Interviewer: The target is FAD assembly factor SdhE from Hyphomicrobiales, or possibly one domain of it: MTGTTRSSADLEPRRRKALIRSWRRGTREMDLVLGGFADSHLESFSPSEMDEFERILALPDTDLLPWITGKVAPPPEVESPLFEQIRTFCANGIE

The starting nanobody, numbered sequentially along the chain, is: QVQLQESGGGLVQAGGSLRLSCAVSGSRVRRLVMDWYRQAPGKQRELVASLYFFGRTDYADSVKGRFTITRDNAKNTVYLQMNSLKPEDTAVYYCHAFLLRVGGDIVSYDYWGQGTQVTVSS

This is the structural model for those sequences.
């Protein structure tokens, strides 16, 4: 299987839970942003990237959205290499 | 402007199969989230199946294992293969496309087809 029918069942429990949280954001827009990113990247995350991703998932989408699009500068504690990967994913892959 | 045209509906006996088609123009199907919805008389329109541009599929519990959403990028067409049809599958089926654009803001667009009738006789 090569990604067109990917299921959360293929992942270890921690990653499976994070994937589910990524797709249950309450709007289709944020589902696509976070869920789409996770579908493409989550399996290859290092443990520290998993920690950072889980922290990002815990933030309110009303804060995350303007930070991801670049409308508002994120606070220093949100800025991370993983957050920049999410921003790049959105700029390159969803448009 | 994205335009959607459904076809393939009709009358079929319970246990039978149909394949619905949705021809897409105005955008490449691989750039869209493609959905099938259905609406039975007196009921709200419900999501049946989704196919995301990166390949993820989702199905309503009531059709899982019986229906399959696929796409043909060369024909710019999405399909709903419906197997083991039941009378409760009787509805108008609608193709829907969701386009997300990100660039300083997030903007989403919804496009709907006209619908195709599926009738499953017992």
């Amino acid at each position: 299987m090569t990604g067109t029918t990917r299921s959360s069942a293929d992942l270890e429990p921690r990653r499976r839970k994070a994937l589910i949280r990524s797709w249950r954001r309450g709007t289709r827009e944020m589902d696509l942003v976070l869920g789409g990113f996770a579908d493409s990247h989550l399996e290859s995350f290092s443990p520290s990237e998993m920690d950072e991703f889980e922290r990002i998932l815990a933030l309110p989408d009303t804060d995350l959205l303007p930070w991801i699009t670049g409308k508002v500068a994120p606070p220093p504690e949100v800025e991370s290499p993983l957050f920049e990967q999410i921003r790049t994913f959105c700029a390159n892959g969803i448009e | 402007q994205v335009q959607l045209q459904e076809s393939g509906g009709g009358l079929v006996q319970a246990g039978g199969s149909l394949r619905l088609s949705c021809a897409v123009s105005g955008s490449r199907v691989r750039r869209l989230v493609m959905d099938w919805y259905r609406q039975a008389p007196g009921k709200q329109r419900e999501l049946v199946a989704s196919l995301y541009f990166f390949g993820r599929t989702d199905y309503a519990d009531s059709v899982k294992g019986r229906f399959t959403i696929t796409r043909d990028n060369a024909k710019n067409t999405v399909y709903l293969q419906m197997n083991s049809l039941k009378p409760e599958d009787t509805a108008v089926y609608y193709c829907h496309a969701f386009l997300l654009r990100v660039g300083g803001d997030i903007v989403s667009y919804d496009y709907w087809g006209q619908g195709t009738q599926v009738t499953v006789s017992s």

Designer: Every structure and binding change here is a computer prediction, with nothing measured in the lab.

Interviewer: How would the binder mutations Asp35 to Leu, Phe54 to Asp, Leu100 to Ser and Ile106 to Pro change engagement with the target?

Designer: They weaken predicted engagement, so the start remains our reference. The mutant has no reliable placement, but it gives up a salt bridge to target Arg28 and three hydrophobic side chains that lie against the target. Any of these losses could matter.

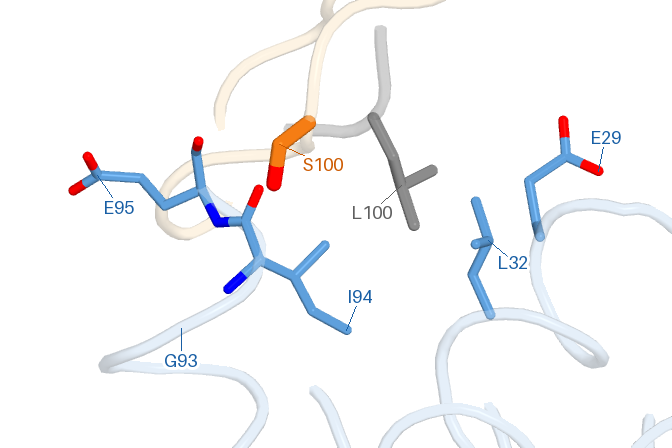
Leu100 to Ser, overlaid on the earlier pose near target Glu29, Leu32 and Ile94, with the old side chain gray, the new orange and the target blue. Only one of the repeated predictions is pictured each time, with dashes for its possible hydrogen bonds; the description keeps to bonds found in a majority of the models.

Interviewer: True or false: Phe54 to Tyr, Phe98 to Ile, Leu99 to Lys and Val102 to Ile strengthen binding.

Designer: True, predicted binding improves greatly, and this becomes the reference. The binder shifts. In CDR2, Tyr54 leaves target Trp23 and Leu32, reaches Phe89 and hydrogen-bonds to Asp39, which phenylalanine's side chain cannot do. In CDR3, Ile98 keeps only target Arg28, Ile102 adds Thr69 and Cys90 to its Ile94 contact, and Lys99 grazes Glu95. Target Arg28 trades binder Asp35 for Asp110 and Ser108, while binder Asp105 loses target Lys71.

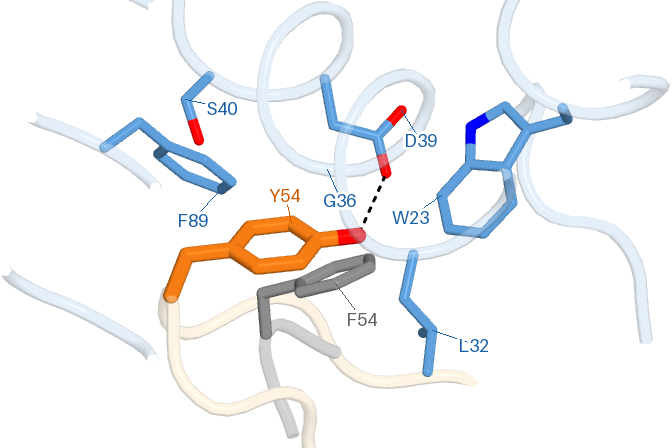
Phe54 to Tyr, with target Trp23, Leu32, Gly36, Asp39 and Phe89.

Interviewer: Compare the reference with a mutant carrying Tyr54 to Phe and Ile98 to Phe. Which binds more tightly?

Designer: The reference, by a wide predicted margin. The binder slips back toward its starting contacts, losing the hydrogen bond to target Asp39 and the salt bridge from binder Asp110 to target Arg28. So Tyr54, Ile98 or both appear necessary for the gain.

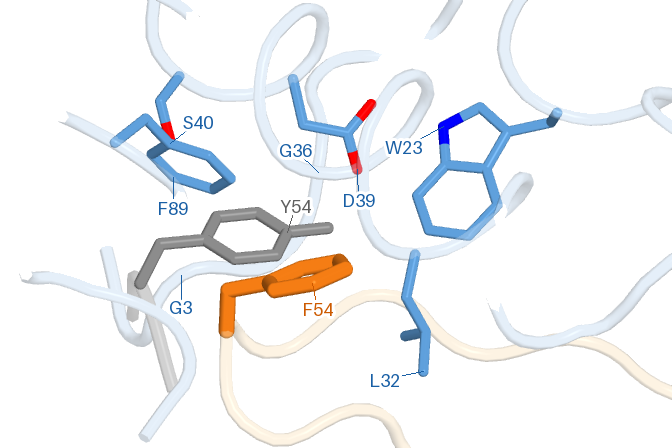
Tyr54 to Phe, with target Trp23, Leu32, Gly36 and Asp39.

Interviewer: Do Arg31 to Val, Asp58 to His, Tyr59 to Phe and Leu100 to Val give the target a stronger partner?

Designer: No, a much weaker one is predicted, with no trustworthy pose. Valine cannot keep the salt bridge from Arg31, in CDR1, to target Glu95, and it shortens the side chain at 100. Those seem likelier causes than binder positions 58 and 59, which only brush the target's N-terminus.

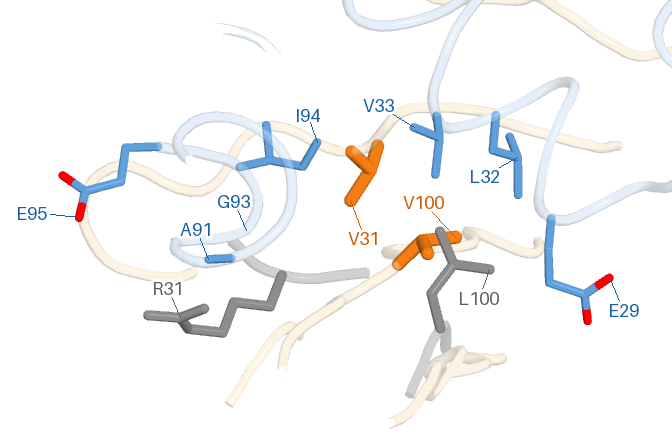
Leu100 to Val and Arg31 to Val, near target Glu29, Leu32, Ile94 and Glu95.

Interviewer: Do Leu100 to Val and Asp105 to Asn improve complementarity?

Designer: No, modelled binding worsens. Val100 still meets target Leu32 and Ile94 but no longer reaches Glu29. Binder position 105 skims target Leu65 and Thr69 either way, so leucine's extra length is probably what is missed.

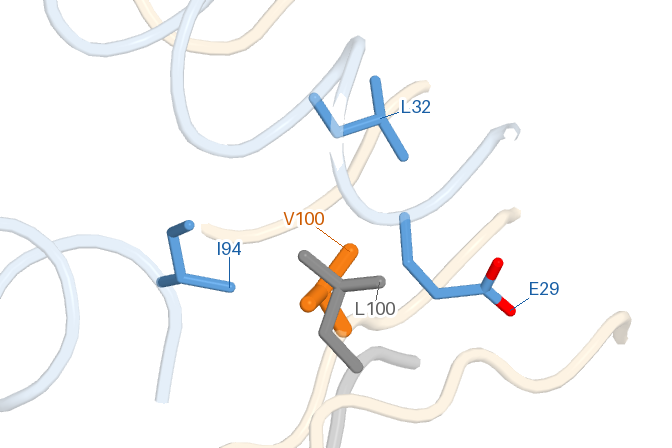
Leu100 to Val, with target Glu29, Leu32 and Ile94.

Interviewer: Do Ile98 to Tyr and Gly104 to Tyr reduce binding?

Designer: Yes, sharply in the prediction, and the pose becomes uncertain. Ile98 rests against target Arg28, where a ring may be too bulky. Gly104, near target Thr69 and Lys71, may also give CDR3 flexibility that tyrosine would restrict.

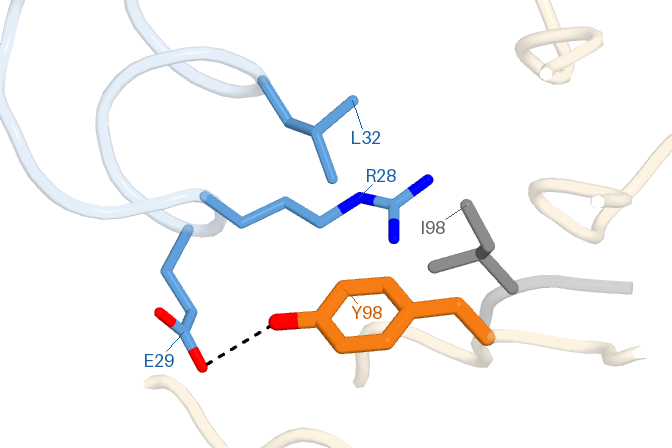
Ile98 to Tyr, beside target Arg28, Glu29 and Leu32.

Interviewer: How would Tyr54 to Asn and Ile102 to Phe affect engagement?

Designer: They are expected to weaken it. Asn54 still touches target Asp39 but loses that hydrogen bond, along with Gly36 and Phe89. A short polar group apparently cannot replace the ring and hydroxyl. Phe102 exchanges target Thr69 for Val33 and Gly93, with an unclear effect of its own.

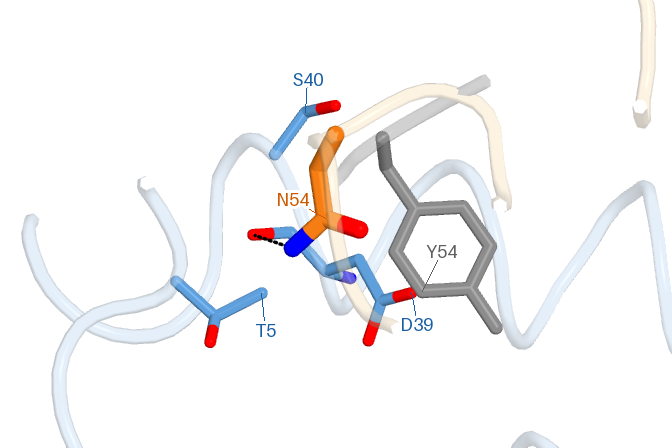
Tyr54 to Asn near target Asp39 and Ser40, with the old binder overlaid on the new pose.

Interviewer: True or false: Ser50 to Lys, Tyr52 to Ser, Tyr54 to Glu and Ile98 to Pro strengthen binding.

Designer: False, predicted binding falls steeply and no dependable pose emerges. CDR2 loses the ring lying on target Trp23 and Leu32, and Glu54 would put a negative charge beside target Asp39. Pro98 may also distort the base of CDR3.

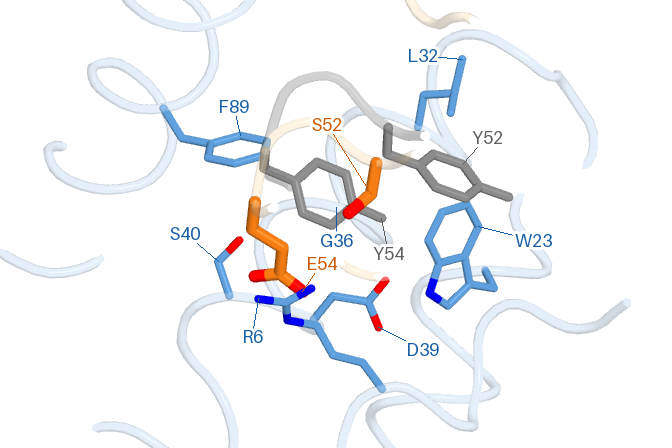
Tyr54 to Glu and Tyr52 to Ser, overlaid on the earlier pose near target Trp23, Leu32 and Asp39.

Interviewer: Which binds more tightly, the reference or a mutant with Tyr52 to Thr, Arg56 to Lys, Asp105 to Asn and Tyr109 to Asn?

Designer: The reference is predicted to be far tighter. The binder moves, and Thr52 holds neither target Trp23 nor Leu32. Lys56 preserves the salt bridge to target Asp39 but loses Arg6. Binder positions 105 and 109 stay marginal, so the lost ring is a plausible cause.

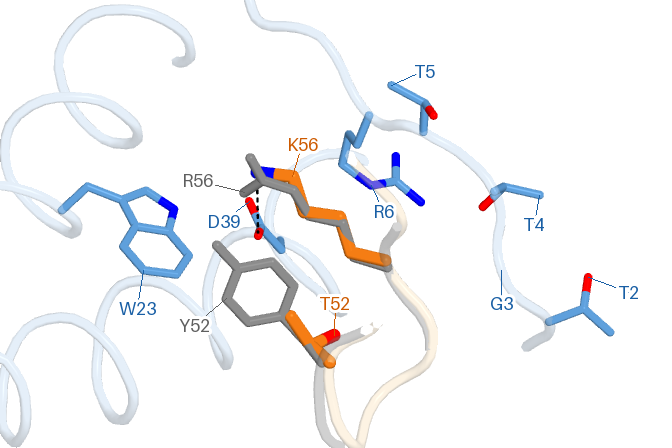
Arg56 to Lys and Tyr52 to Thr, with target Arg6, Trp23 and Asp39.

Interviewer: Would Tyr54 to Gly, Arg56 to Leu, Leu100 to Met and Asp110 to Gly make a stronger partner?

Designer: No, the computed partner is far weaker and has no clear placement. The mutations remove both binder groups that bond to target Asp39, plus the acid paired with target Arg28. Amid those losses, Met100 cannot be judged.

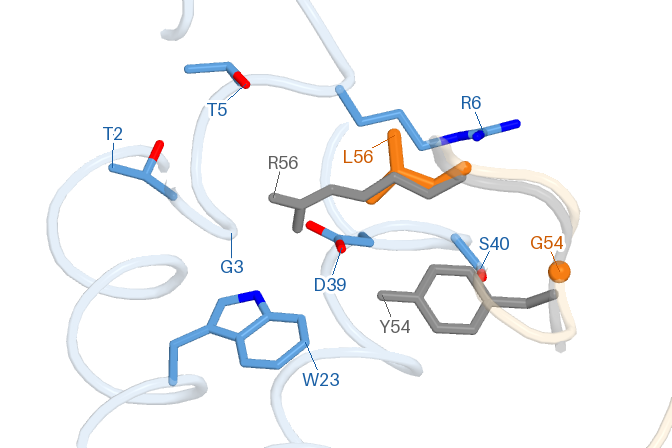
Arg56 to Leu and Tyr54 to Gly, overlaid on the earlier pose near target Arg6, Trp23 and Asp39.

Interviewer: Is complementarity improved by Arg31 to Ile, Gly55 to Lys, Ile98 to Leu and Lys99 to Glu?

Designer: No, predicted binding is much worse. Ile31 gains packing and a backbone hydrogen bond with target Ile94 but gives up the Glu95 salt bridge. Glu99 replaces another positive charge near that acid, which probably hurts too. Leu98 moves from target Arg28 to Leu32, which binder Val33 and Leu100 no longer touch. Binder position 55 stays out of contact.

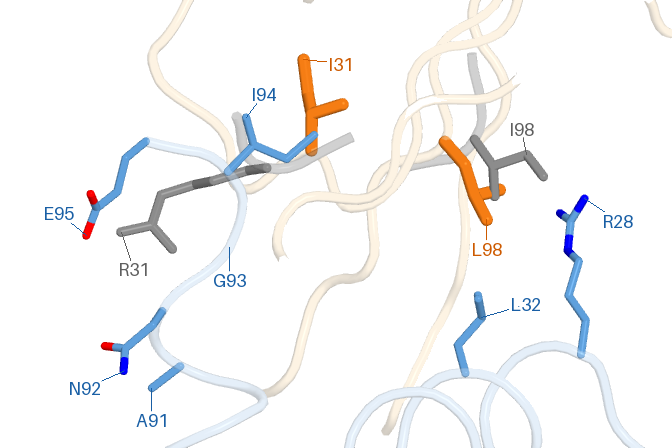
Arg31 to Ile and Ile98 to Leu, with target Arg28, Leu32, Ile94 and Glu95.

Interviewer: Do Phe53 to Trp and Val107 to Lys reduce binding?

Designer: No, they increase predicted binding, and this mutant becomes the reference. In CDR2, Trp53 keeps target Phe89 and Gly93 and adds Leu32, so its larger ring seems to cover more hydrophobic surface between the helices. Binder position 107 only grazes target Glu29, before and after.

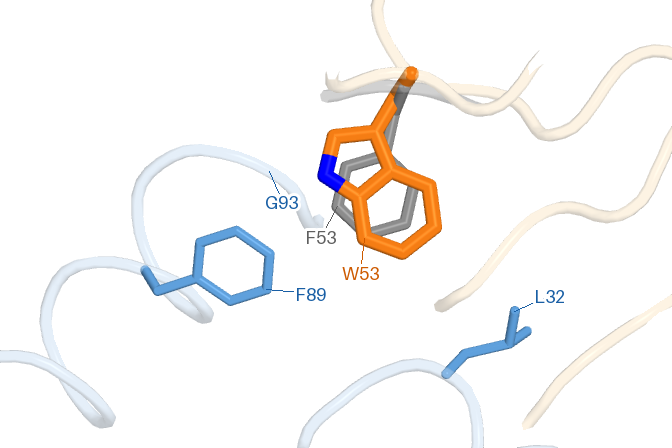
Phe53 to Trp, with target Leu32, Phe89 and Gly93.

Interviewer: What would Trp53 to Pro, Asp58 to Tyr, Ile102 to Ala and Tyr109 to Phe do to engagement?

Designer: They weaken it greatly in the model. Pro53 loses all of tryptophan's contacts, and Ala102 keeps target Cys90 but not Thr69 or Ile94. Neighboring binder Tyr54 also lets go of target Asp39, and Tyr58 leaves target Gly3. Shrinking two hydrophobic anchors probably explains much of the drop.

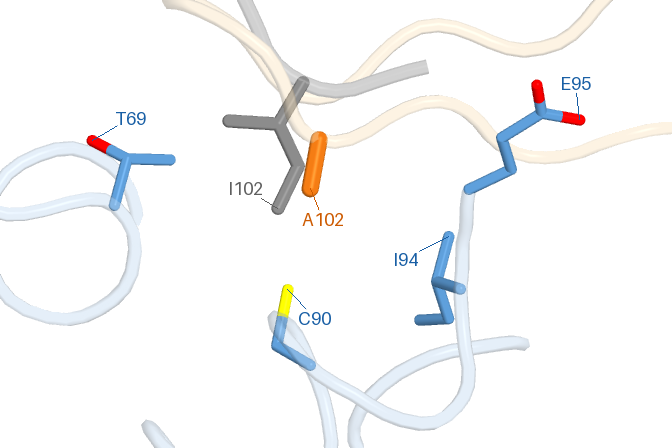
Ile102 to Ala, with target Thr69, Cys90 and Ile94.

Interviewer: True or false: Ile106 to Trp and Ser108 to His strengthen binding.

Designer: False, expected binding is far weaker, with no convincing pose. Ile106 fits against target Glu29, Leu65 and Thr69, while little Ser108 hydrogen-bonds to target Arg28 and Glu29. Rings may crowd this closely fitted part of CDR3.

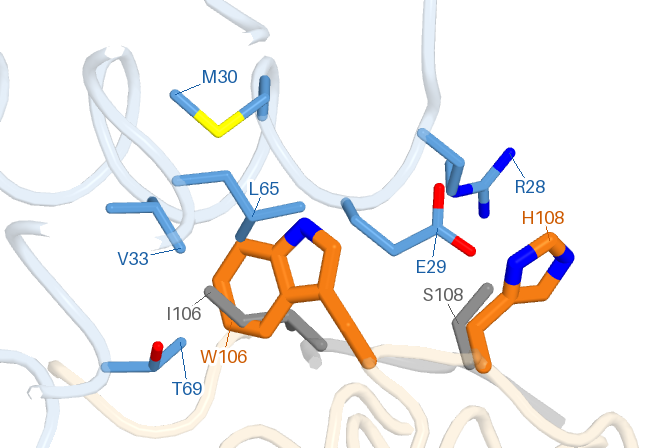
Ile106 to Trp and Ser108 to His, with target Arg28, Glu29, Leu65 and Thr69.

Interviewer: Set Gly55 to Val, Ile98 to Asn, Lys107 to Val and Tyr109 to Asn against the reference. Which binds more tightly?

Designer: The reference, by a large computed margin, and the mutant cannot be placed reliably. Asn98 replaces nonpolar packing against target Arg28. The other positions make little or no contact, though Val55 might strain the CDR2 turn.

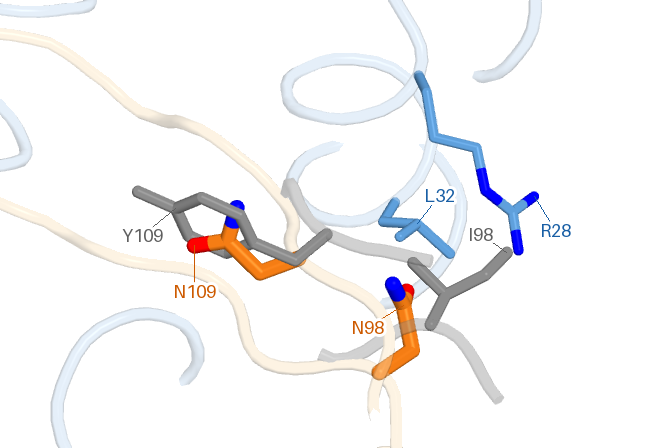
Ile98 to Asn and Tyr109 to Asn, near target Arg28 and Leu32.

Interviewer: Does the target get a stronger partner from Thr57 to Ile and Ile106 to Leu?

Designer: No, an equivalent one is predicted, so the reference stays. Leu106 keeps target Glu29 and Leu65 while losing Thr69, suggesting that a similar aliphatic side chain suffices. Ile57 gives up only faint contact with the target's N-terminus.

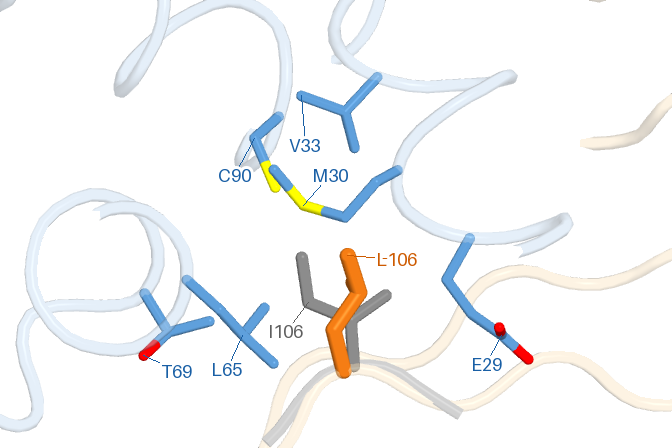
Ile106 to Leu, with target Glu29, Leu65 and Thr69.

Interviewer: Do Arg101 to Val and Lys107 to Val improve complementarity?

Designer: No, predicted binding is essentially unchanged, and the reference stands. Both positions remain peripheral, 101 near target Ile94 and 107 near target Glu29, while binder Trp53 picks up target Ile94. Since Lys107 looks dispensable, Trp53 probably supplied the earlier gain, though neither is changed alone.

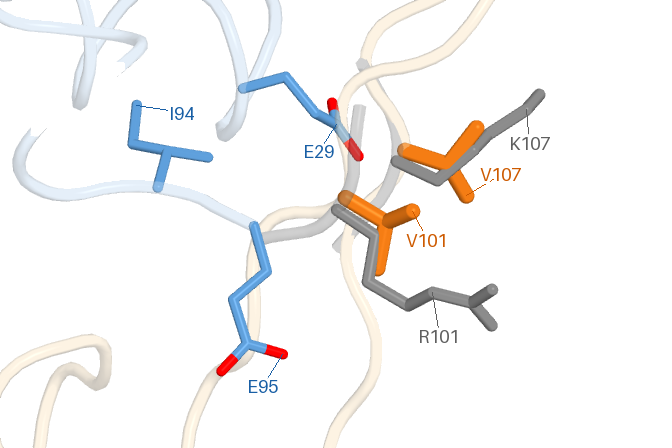
Arg101 to Val and Lys107 to Val, with target Glu29, Ile94 and Glu95.

Interviewer: Do Ile98 to Gln and Ile102 to Trp reduce binding?

Designer: Yes, the predicted reduction is large. Gln98 hydrogen-bonds to target Arg28, and Trp102 adds target Ile68 and Glu95, including a backbone hydrogen bond. But binder Ser108 and Asp110 lose their bonds to target Arg28, which may outweigh those additions.

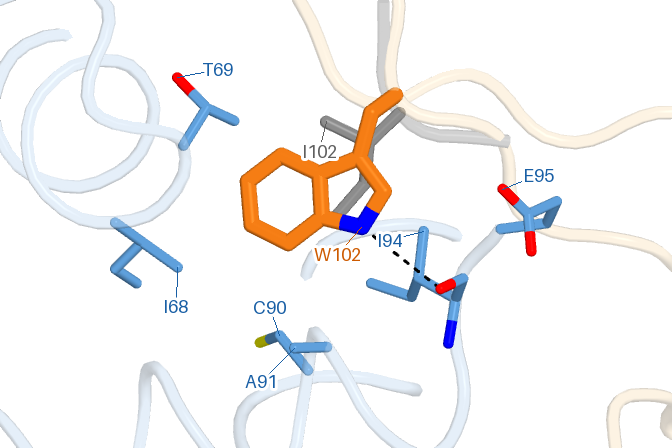
Ile102 to Trp, with target Ile68, Thr69, Cys90, Ile94 and Glu95.

Interviewer: Which design comes out best overall?

Designer: The one carrying Phe53 to Trp, Phe54 to Tyr, Phe98 to Ile, Leu99 to Lys, Val102 to Ile and Val107 to Lys. It is predicted to bind far better than the start, with moderate confidence in its interface: QVQLQESGGGLVQAGGSLRLSCAVSGSRVRRLVMDWYRQAPGKQRELVASLYWYGRTDYADSVKGRFTITRDNAKNTVYLQMNSLKPEDTAVYYCHAIKLRIGGDIKSYDYWGQGTQVTVSS

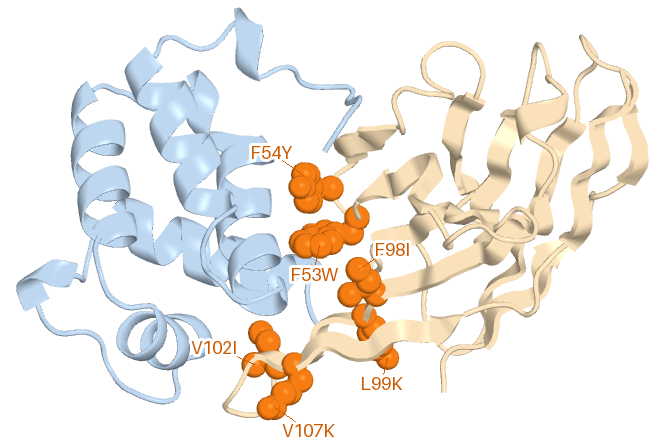
The final complex, with the target pale blue, the binder pale orange and side chains that differ from the start as orange spheres.

Interviewer: What does this target want from a binder?

Designer: Every mutant combines changes, so individual preferences are inferred. The predictions favor aromatic rings in CDR2: Tyr52 on target Leu32, Trp53 across Leu32, Phe89 and Gly93, and Tyr54 donating a hydrogen bond to Asp39. In CDR3 they favor medium aliphatic side chains: Ile98 against target Arg28, Leu100 spanning Glu29, Leu32 and Ile94, Ile102 on Thr69, Cys90 and Ile94, and Ile or Leu at 106 beside Leu65.

Around that packing, they favor complementary polar groups: binder Arg56 for target Asp39, binder Arg31 and Lys99 near target Glu95, binder Asp110 for target Arg28, and a small Ser108 bonding to both Arg28 and Glu29. Binder positions 57, 101 and 107 look tolerant. The predictions argue against shrinking the hydrophobic anchors, putting rings at 98, 102, 106 or 108, placing acids beside the target's acids, and adding contacts at the expense of the bonds to target Arg28.